Fitting a minibinder to a Corynebacterium ankyrin repeat protein

This site mixes charged side chains with aromatic and aliphatic ones across helices and loops, so a binder has to cover nonpolar surface while leaving the nearby charges with partners or water. The target is an ankyrin repeat domain-containing protein from Corynebacterium, and the binder has 69 residues. All structures and outcomes here are computed, so any statement about binding is a prediction from a model, not a measurement.

Target sequence: MASPTYTAKKGTYEEFLEVFDPEVNDPTDMLLNGLTNKDPETRAAICNDMLDRGADASRVEYGQNALTVLLGRHRHLGSGDAALAQRLVDGGADVNYRERRGSLVLQLAIEIRVDDDEQRRPLYQALFGAEELDLDLPSNAHEPVMSIGEWLRMNADDRPEKLYVLDEFLKAKGY

Starting binder, the first working design: REVEDLDEDELLELANIFYMQGIITEETLKRLFWGLEFEDIDETREEIKEIYERYKDDYPKELDKVANR

Modelled complex:
């Protein structure tokens, strides 16, 4: 029988449920693996189910948290991803987390491809709405010449047609 | 095909086959998955290769499914 760990990443939601046992399998492990599933609908189904079962949204594993897994593993923003991000923030995921390769959550958020920056608005709402968001953190852990807020401002100014909604959220924060 | 030639998805599939045969635990499978996803893939590839070499004669049909694709 295939592993629930493997199936959360590579299977359908139905295939995952066939092998998932809540008495044995840790819903937080399954949340983190499900966030890597390439199919946006399957990712949403598995991860929302695991959160409903009490998965710990604040878990850090191997230099990643749930937000950096969600935002760092997919080329395009899935239709359920902003809602997942909001649930993860509400559940205690650190919006200021710098993952193993040095990227902050908001850096990953603006690097995901969208057709129009308006599609990213619910994601901006989830991340900029977090009380703990710290835009004064260094944008580069090794060369801290500018803050993440300044780095985001520079990117919004360099790509105004691609990041015009980011511009709104930055202005509201004084950047 | 050699194990060194497998891509990330093929390595994950091979690691899942190790689990299905009882060669590794689910905890080890979880660690290998995260190694392929977020760590230096070369180190994790070497670990998967070592496991494959150790057990390939014990489970040739099962392990060759990935190597013969």

The first candidate puts isoleucine in place of the binder's Glu39, which packs on the target's Tyr62 and Arg100 and forms a salt bridge with the latter, and aspartate in place of Asn68, a loop residue with no steady contact. The modelled interface improves greatly, and this becomes the working design. Ile39 keeps both packing contacts, while binder Glu8 gains a salt bridge to target Arg73 and the backbone of binder Phe38 hydrogen-bonds to target Arg101. Nonpolar packing may suit position 39 better than charge, though neither substitution is tested alone.

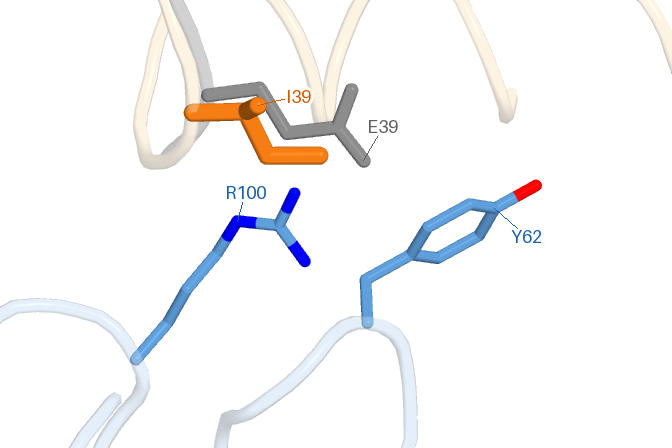
Isoleucine in place of Glu39 beside target Tyr62 and Arg100, with the old side chain gray, the new one orange and target residues blue. Here and below, any dashes link polar atoms that lie close in one sampled model; the text follows the consensus of the predictions, so the two can differ.

The next candidate has tyrosine in place of Asn16, tryptophan in place of Phe33, tyrosine in place of Phe38 and glutamate in place of Ile39. On the target, Asn16 hydrogen-bonds to Ser3, Phe33 lies against Thr5, Tyr6 and Lys9, Phe38 against Thr36, Gln64, Val69 and Arg73, and Ile39 against Tyr62 and Arg100. The modelled interface deteriorates sharply, leaving no reliable pose. The starting design accommodates Glu39, so crowding by the three larger side chains seems likelier.

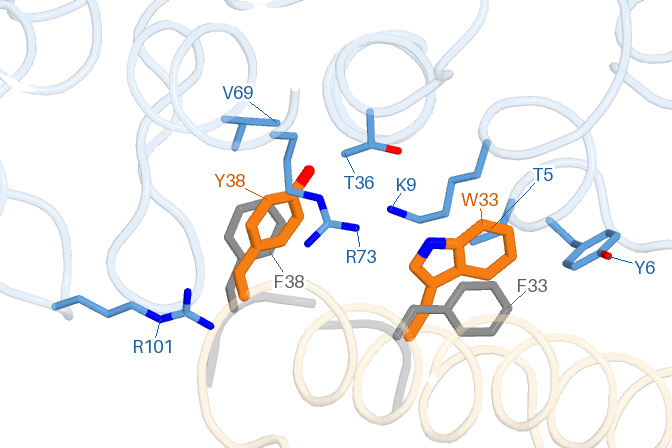
Tyrosine in place of Phe38 and tryptophan in place of Phe33, laid onto the working design's pose near target Tyr6, Lys9, Val69 and Arg73.

Tyrosine in place of Glu26, which hydrogen-bonds to target Thr5, comes with lysine in place of Glu27, which makes no lasting contact. Here the modelled interface deteriorates, and the pair is dropped. Tyr26 hydrogen-bonds to target Asp29 instead, and Lys27 finds no partner. The contacts do not explain the decline.

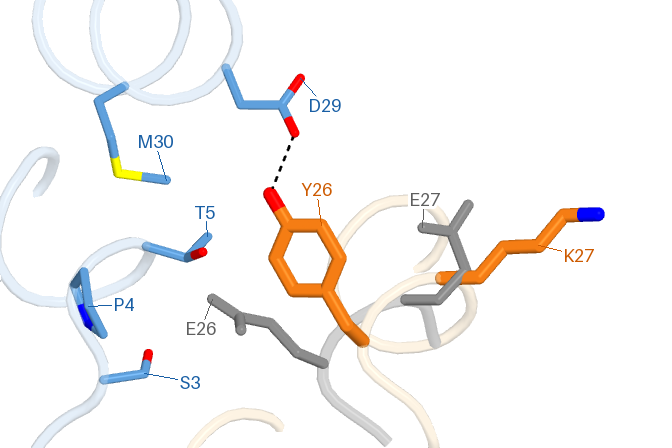
Tyrosine in place of Glu26 and lysine in place of Glu27, near target Thr5 and Asp29.

On the first helix, a candidate carries tryptophan in place of Glu8 and serine in place of Asp9. Glu8 pairs with the target's Arg73, and Asp9 with its Lys10 and Lys38. The modelled interface deteriorates severely, and the binder cannot be placed with confidence. Removing two acids that face basic residues is a plausible cause, as is the bulk of tryptophan.

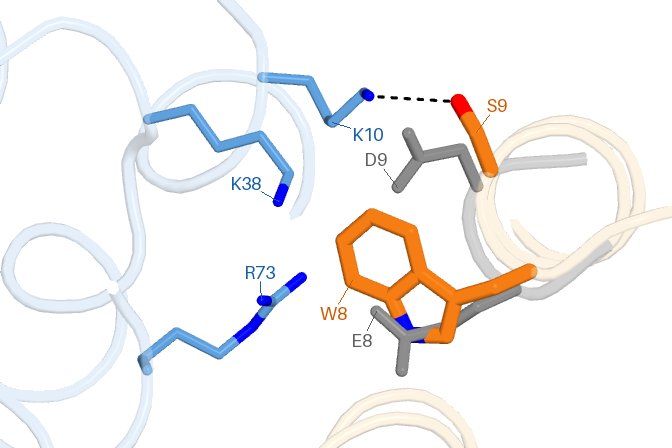
Serine in place of Asp9 and tryptophan in place of Glu8, with target Lys10, Lys38 and Arg73.

Another combines aspartate in place of Asn16, tyrosine in place of Glu26 and phenylalanine in place of Leu63. Asn16 hydrogen-bonds to target Ser3 and packs on Tyr6, Glu26 bonds to target Thr5, and Leu63 has no steady contact. The modelled interface improves, and all three are carried forward. Asp16 keeps the hydrogen bonds and adds packing on Ser3, perhaps because a carboxylate is a good acceptor of almost the same shape. Tyr26 again reaches target Asp29, but having appeared in a poorer candidate too, it cannot simply take the credit.

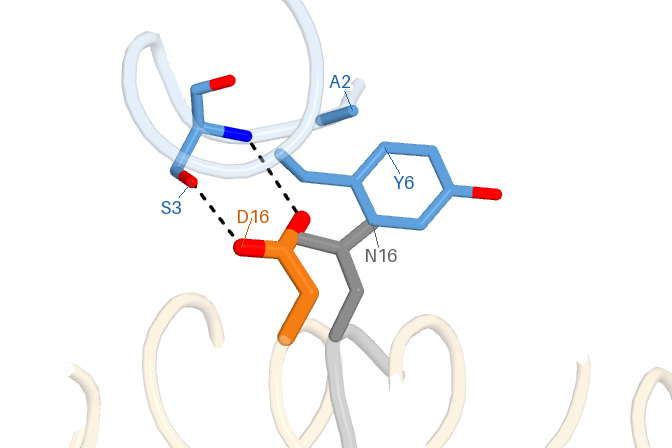
Aspartate in place of Asn16, beside target Ala2, Ser3 and Tyr6.

Next come lysine in place of Glu13, leucine in place of Asp16, isoleucine in place of Leu29 and glutamate in place of Ile39. The old residues touch the target at Tyr6, Ser3, Thr5 and the Tyr62–Arg100 pair, respectively. A steep deterioration of the modelled interface follows, with no dependable pose. Leucine's side chain cannot hydrogen-bond to Ser3, which may be part of the cause.

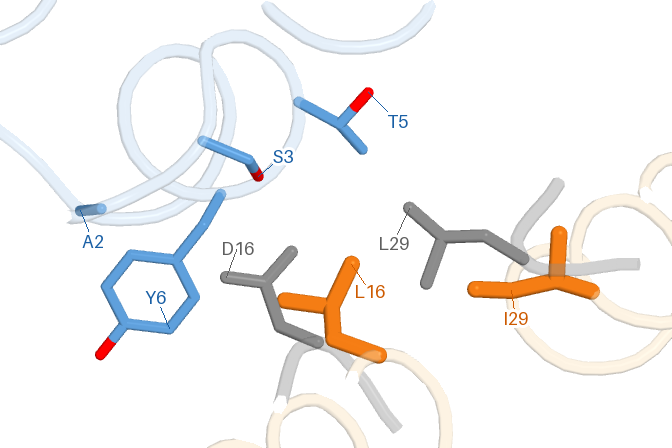
Leucine in place of Asp16 and isoleucine in place of Leu29, near target Ser3, Thr5 and Tyr6.

On the second helix, a candidate has phenylalanine in place of Tyr26, lysine in place of Arg31 and leucine in place of Phe38. Tyr26 bonds to target Asp29, Arg31 rests on target Tyr62, and Phe38 covers target Thr36, Gln64, Val69 and Arg73. The modelled interface deteriorates, so the working design stands. Lys31 keeps its contact, but Phe26 only packs on Asp29, and Leu38 no longer reaches Thr36 or Val69. The missing hydroxyl and the smaller side chain at 38 could both contribute.

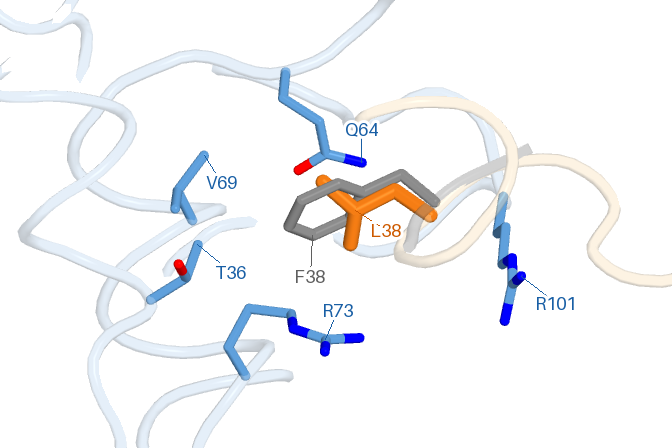
Leucine in place of Phe38, among target Thr36, Gln64, Val69 and Arg73.

Tryptophan in place of both Leu12 and Asp16 is joined by leucine in place of Glu13 and tyrosine in place of Arg31. The three first-helix residues all touch target Tyr6, Asp16 also bonds to target Ser3, and Arg31 contacts target Tyr62. The modelled interface deteriorates drastically, and no credible pose emerges. Two indole rings one turn apart may be more than the surface around Tyr6 can accommodate.

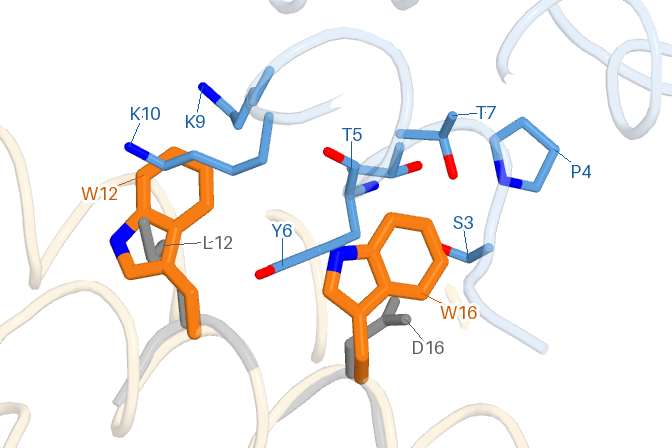
Tryptophan in place of Asp16 and Leu12, laid onto the working design's pose near target Ser3, Tyr6 and Lys9.

The following candidate uses glutamine in place of Asp16, asparagine in place of Lys30, tyrosine in place of Glu37 and leucine in place of Phe38. On the target, Asp16 bonds to Ser3, Lys30 pairs with Asp29 and Glu61, Glu37 pairs with Lys9 and Arg73, and Phe38 packs around Val69. The modelled interface deteriorates heavily, with placement uncertain. Leu38 retained a pose earlier, so the lost salt bridges or the longer residue at 16 probably add to the damage.

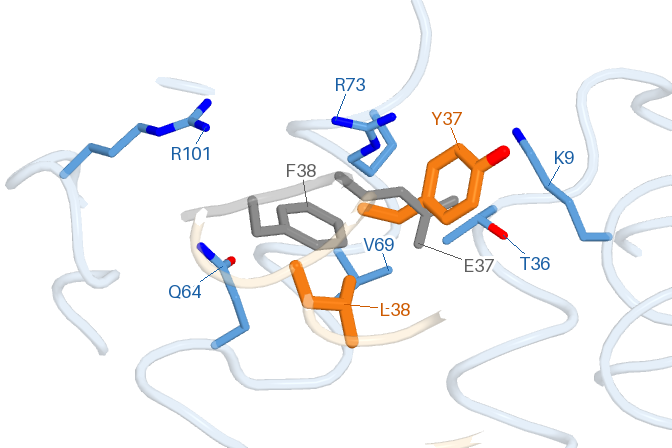
Leucine in place of Phe38 and tyrosine in place of Glu37, with target Lys9, Val69 and Arg73.

Glutamine in place of Glu13, which packs on target Tyr6, is tried with threonine in place of both Glu2 and Ala15 and leucine in place of Ala67, none of which steadily touches the target. The modelled interface improves, and all four enter the working design. Gln13 still packs on Tyr6 and the others remain out of contact, so the contacts offer no explanation. Reduced negative charge or altered packing within the binder might matter.

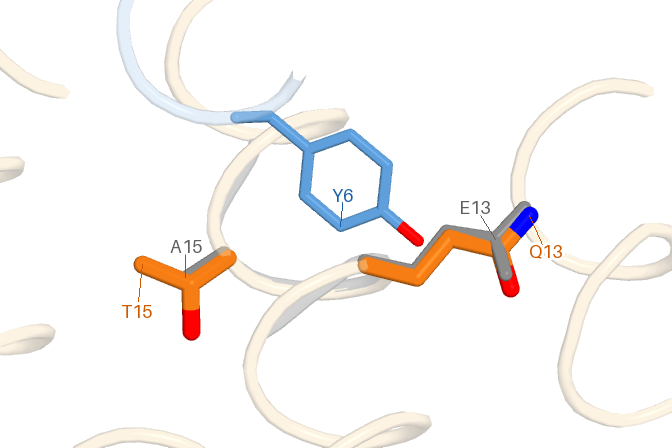
Glutamine in place of Glu13 and threonine in place of Ala15, with target Tyr6.

A further candidate has aspartate in place of Glu8, tyrosine in place of Gln13, histidine in place of Tyr19 and asparagine in place of Arg31. The original residues meet target Arg73, Tyr6, Ser3 and Tyr62, in that order. The modelled interface deteriorates markedly. Tyr13 keeps its packing and Asn31 adds a hydrogen bond to Tyr62, but Asp8 loses the salt bridge and His19 only grazes Ser3. The shorter side chains at 8 and 19 may lack the necessary reach.

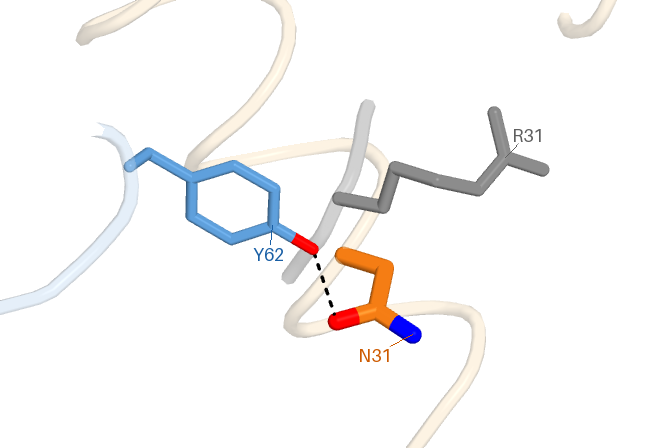
Asparagine in place of Arg31, beside target Tyr62.

Serine in place of Asp9, the partner of target Lys10, is now paired with phenylalanine in place of Lys30, the partner of target Asp29 and Glu61. Deterioration of the modelled interface is large. Ser9 scarcely brushes Tyr6 and Lys10, while Phe30 lies against Asp29, Glu61 and Tyr62. Ring packing apparently fails to make up for the salt bridges lost at the two positions.

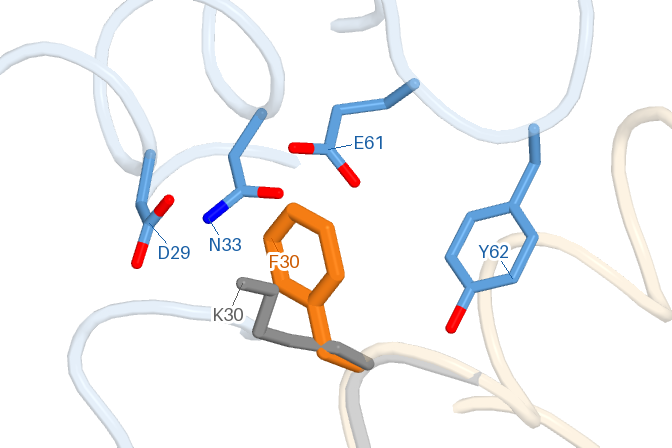
Phenylalanine in place of Lys30, near target Asp29, Glu61 and Tyr62.

Then come asparagine in place of Asp9, glutamate in place of Asp16, methionine in place of Leu29 and alanine in place of Glu37. On the target, Asp9 pairs with Lys10, Asp16 bonds to Ser3, Leu29 packs on Thr5, and Glu37 bridges Lys9 and Arg73. The modelled interface deteriorates greatly and yields no trustworthy pose. Two charge-paired acids are gone, and Glu16 may be too long for the geometry at Ser3.

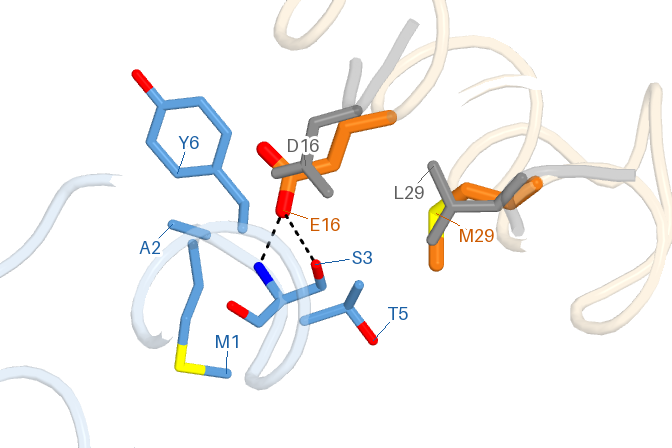
Glutamate in place of Asp16 and methionine in place of Leu29, near target Ser3, Thr5 and Tyr6.

Another candidate brings leucine in place of Asp16, histidine in place of both Lys30 and Trp34, and tryptophan in place of Ile39. Asp16 and Lys30 hold their polar contacts, Trp34 spans target Leu32, Glu61, Tyr62, Gln64 and Val69, and Ile39 sits on target Tyr62 and Arg100. Again the modelled interface deteriorates sharply, without a settled pose. Histidine probably covers too little of the surface under Trp34, though any of the four substitutions could be responsible.

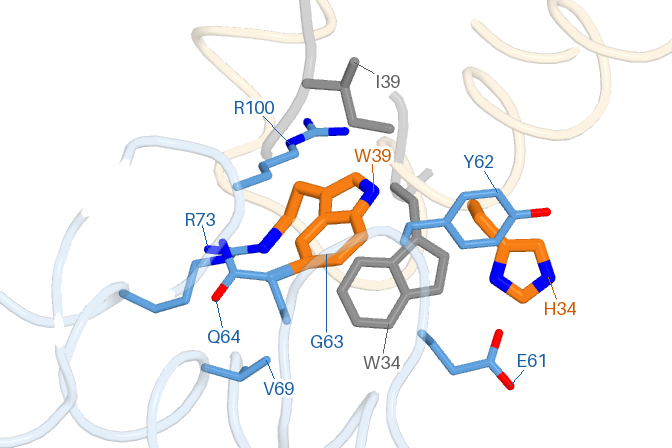
Histidine in place of Trp34 and tryptophan in place of Ile39, with target Tyr62, Gln64, Val69 and Arg100.

Tyrosine in place of Leu12, glutamate in place of Tyr19 and valine in place of Lys30 alter contacts with target Tyr6, Ser3 and the Asp29–Glu61 pair, respectively. The modelled interface deteriorates severely, and the binder adopts a different pose. Tyr12 now packs on target Arg75, while Glu19 and Val30 have no steady partners. Changing contacts on both helices at once may leave too little to hold the original orientation.

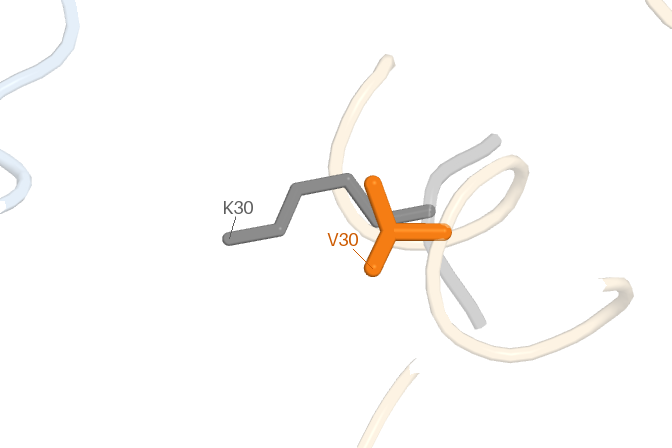
Valine in place of Lys30, with the working design laid onto the candidate's pose and no target residue close enough to draw.

The best design is therefore the one that introduced Gln13. It carries Thr2, Gln13, Thr15, Asp16, Tyr26, Ile39, Phe63, Leu67 and Asp68, and its modelled interface is confidently placed and greatly improved over the start.

Final binder: RTVEDLDEDELLQLTDIFYMQGIITYETLKRLFWGLEFIDIDETREEIKEIYERYKDDYPKEFDKVLDR

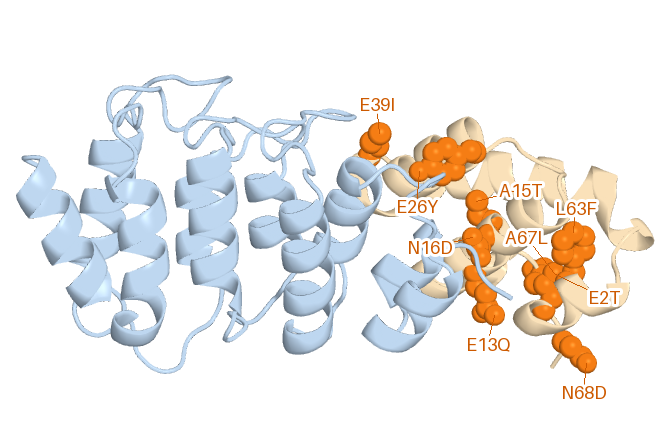
The whole final complex, with the target pale blue, the binder pale orange and side chains that differ from the start as orange spheres.

The predictions favor a nonpolar center on the binder's second helix: Phe33 against target Thr5, Tyr6 and Lys9, the broad rings of Trp34 and Phe38 around target Val69, and isoleucine at 39 against target Tyr62 and Arg100. Around it they favor matched charges, with binder Glu8 reaching target Arg73, Asp9 meeting Lys10, Glu37 bridging Lys9 and Arg73, and Lys30 facing Asp29 and Glu61. Binder position 16 appears to need a short hydrogen-bonding side chain for target Ser3, aspartate or asparagine, with Leu12, Tyr19 and Met20 packing along the target's N-terminal stretch.

They argue against longer or nonpolar residues at 16, added bulk at 12, smaller side chains at 34 and 38, and removal of the paired charges. Every candidate changes several residues, so these preferences rest on patterns across candidates, and no single substitution has its effect isolated.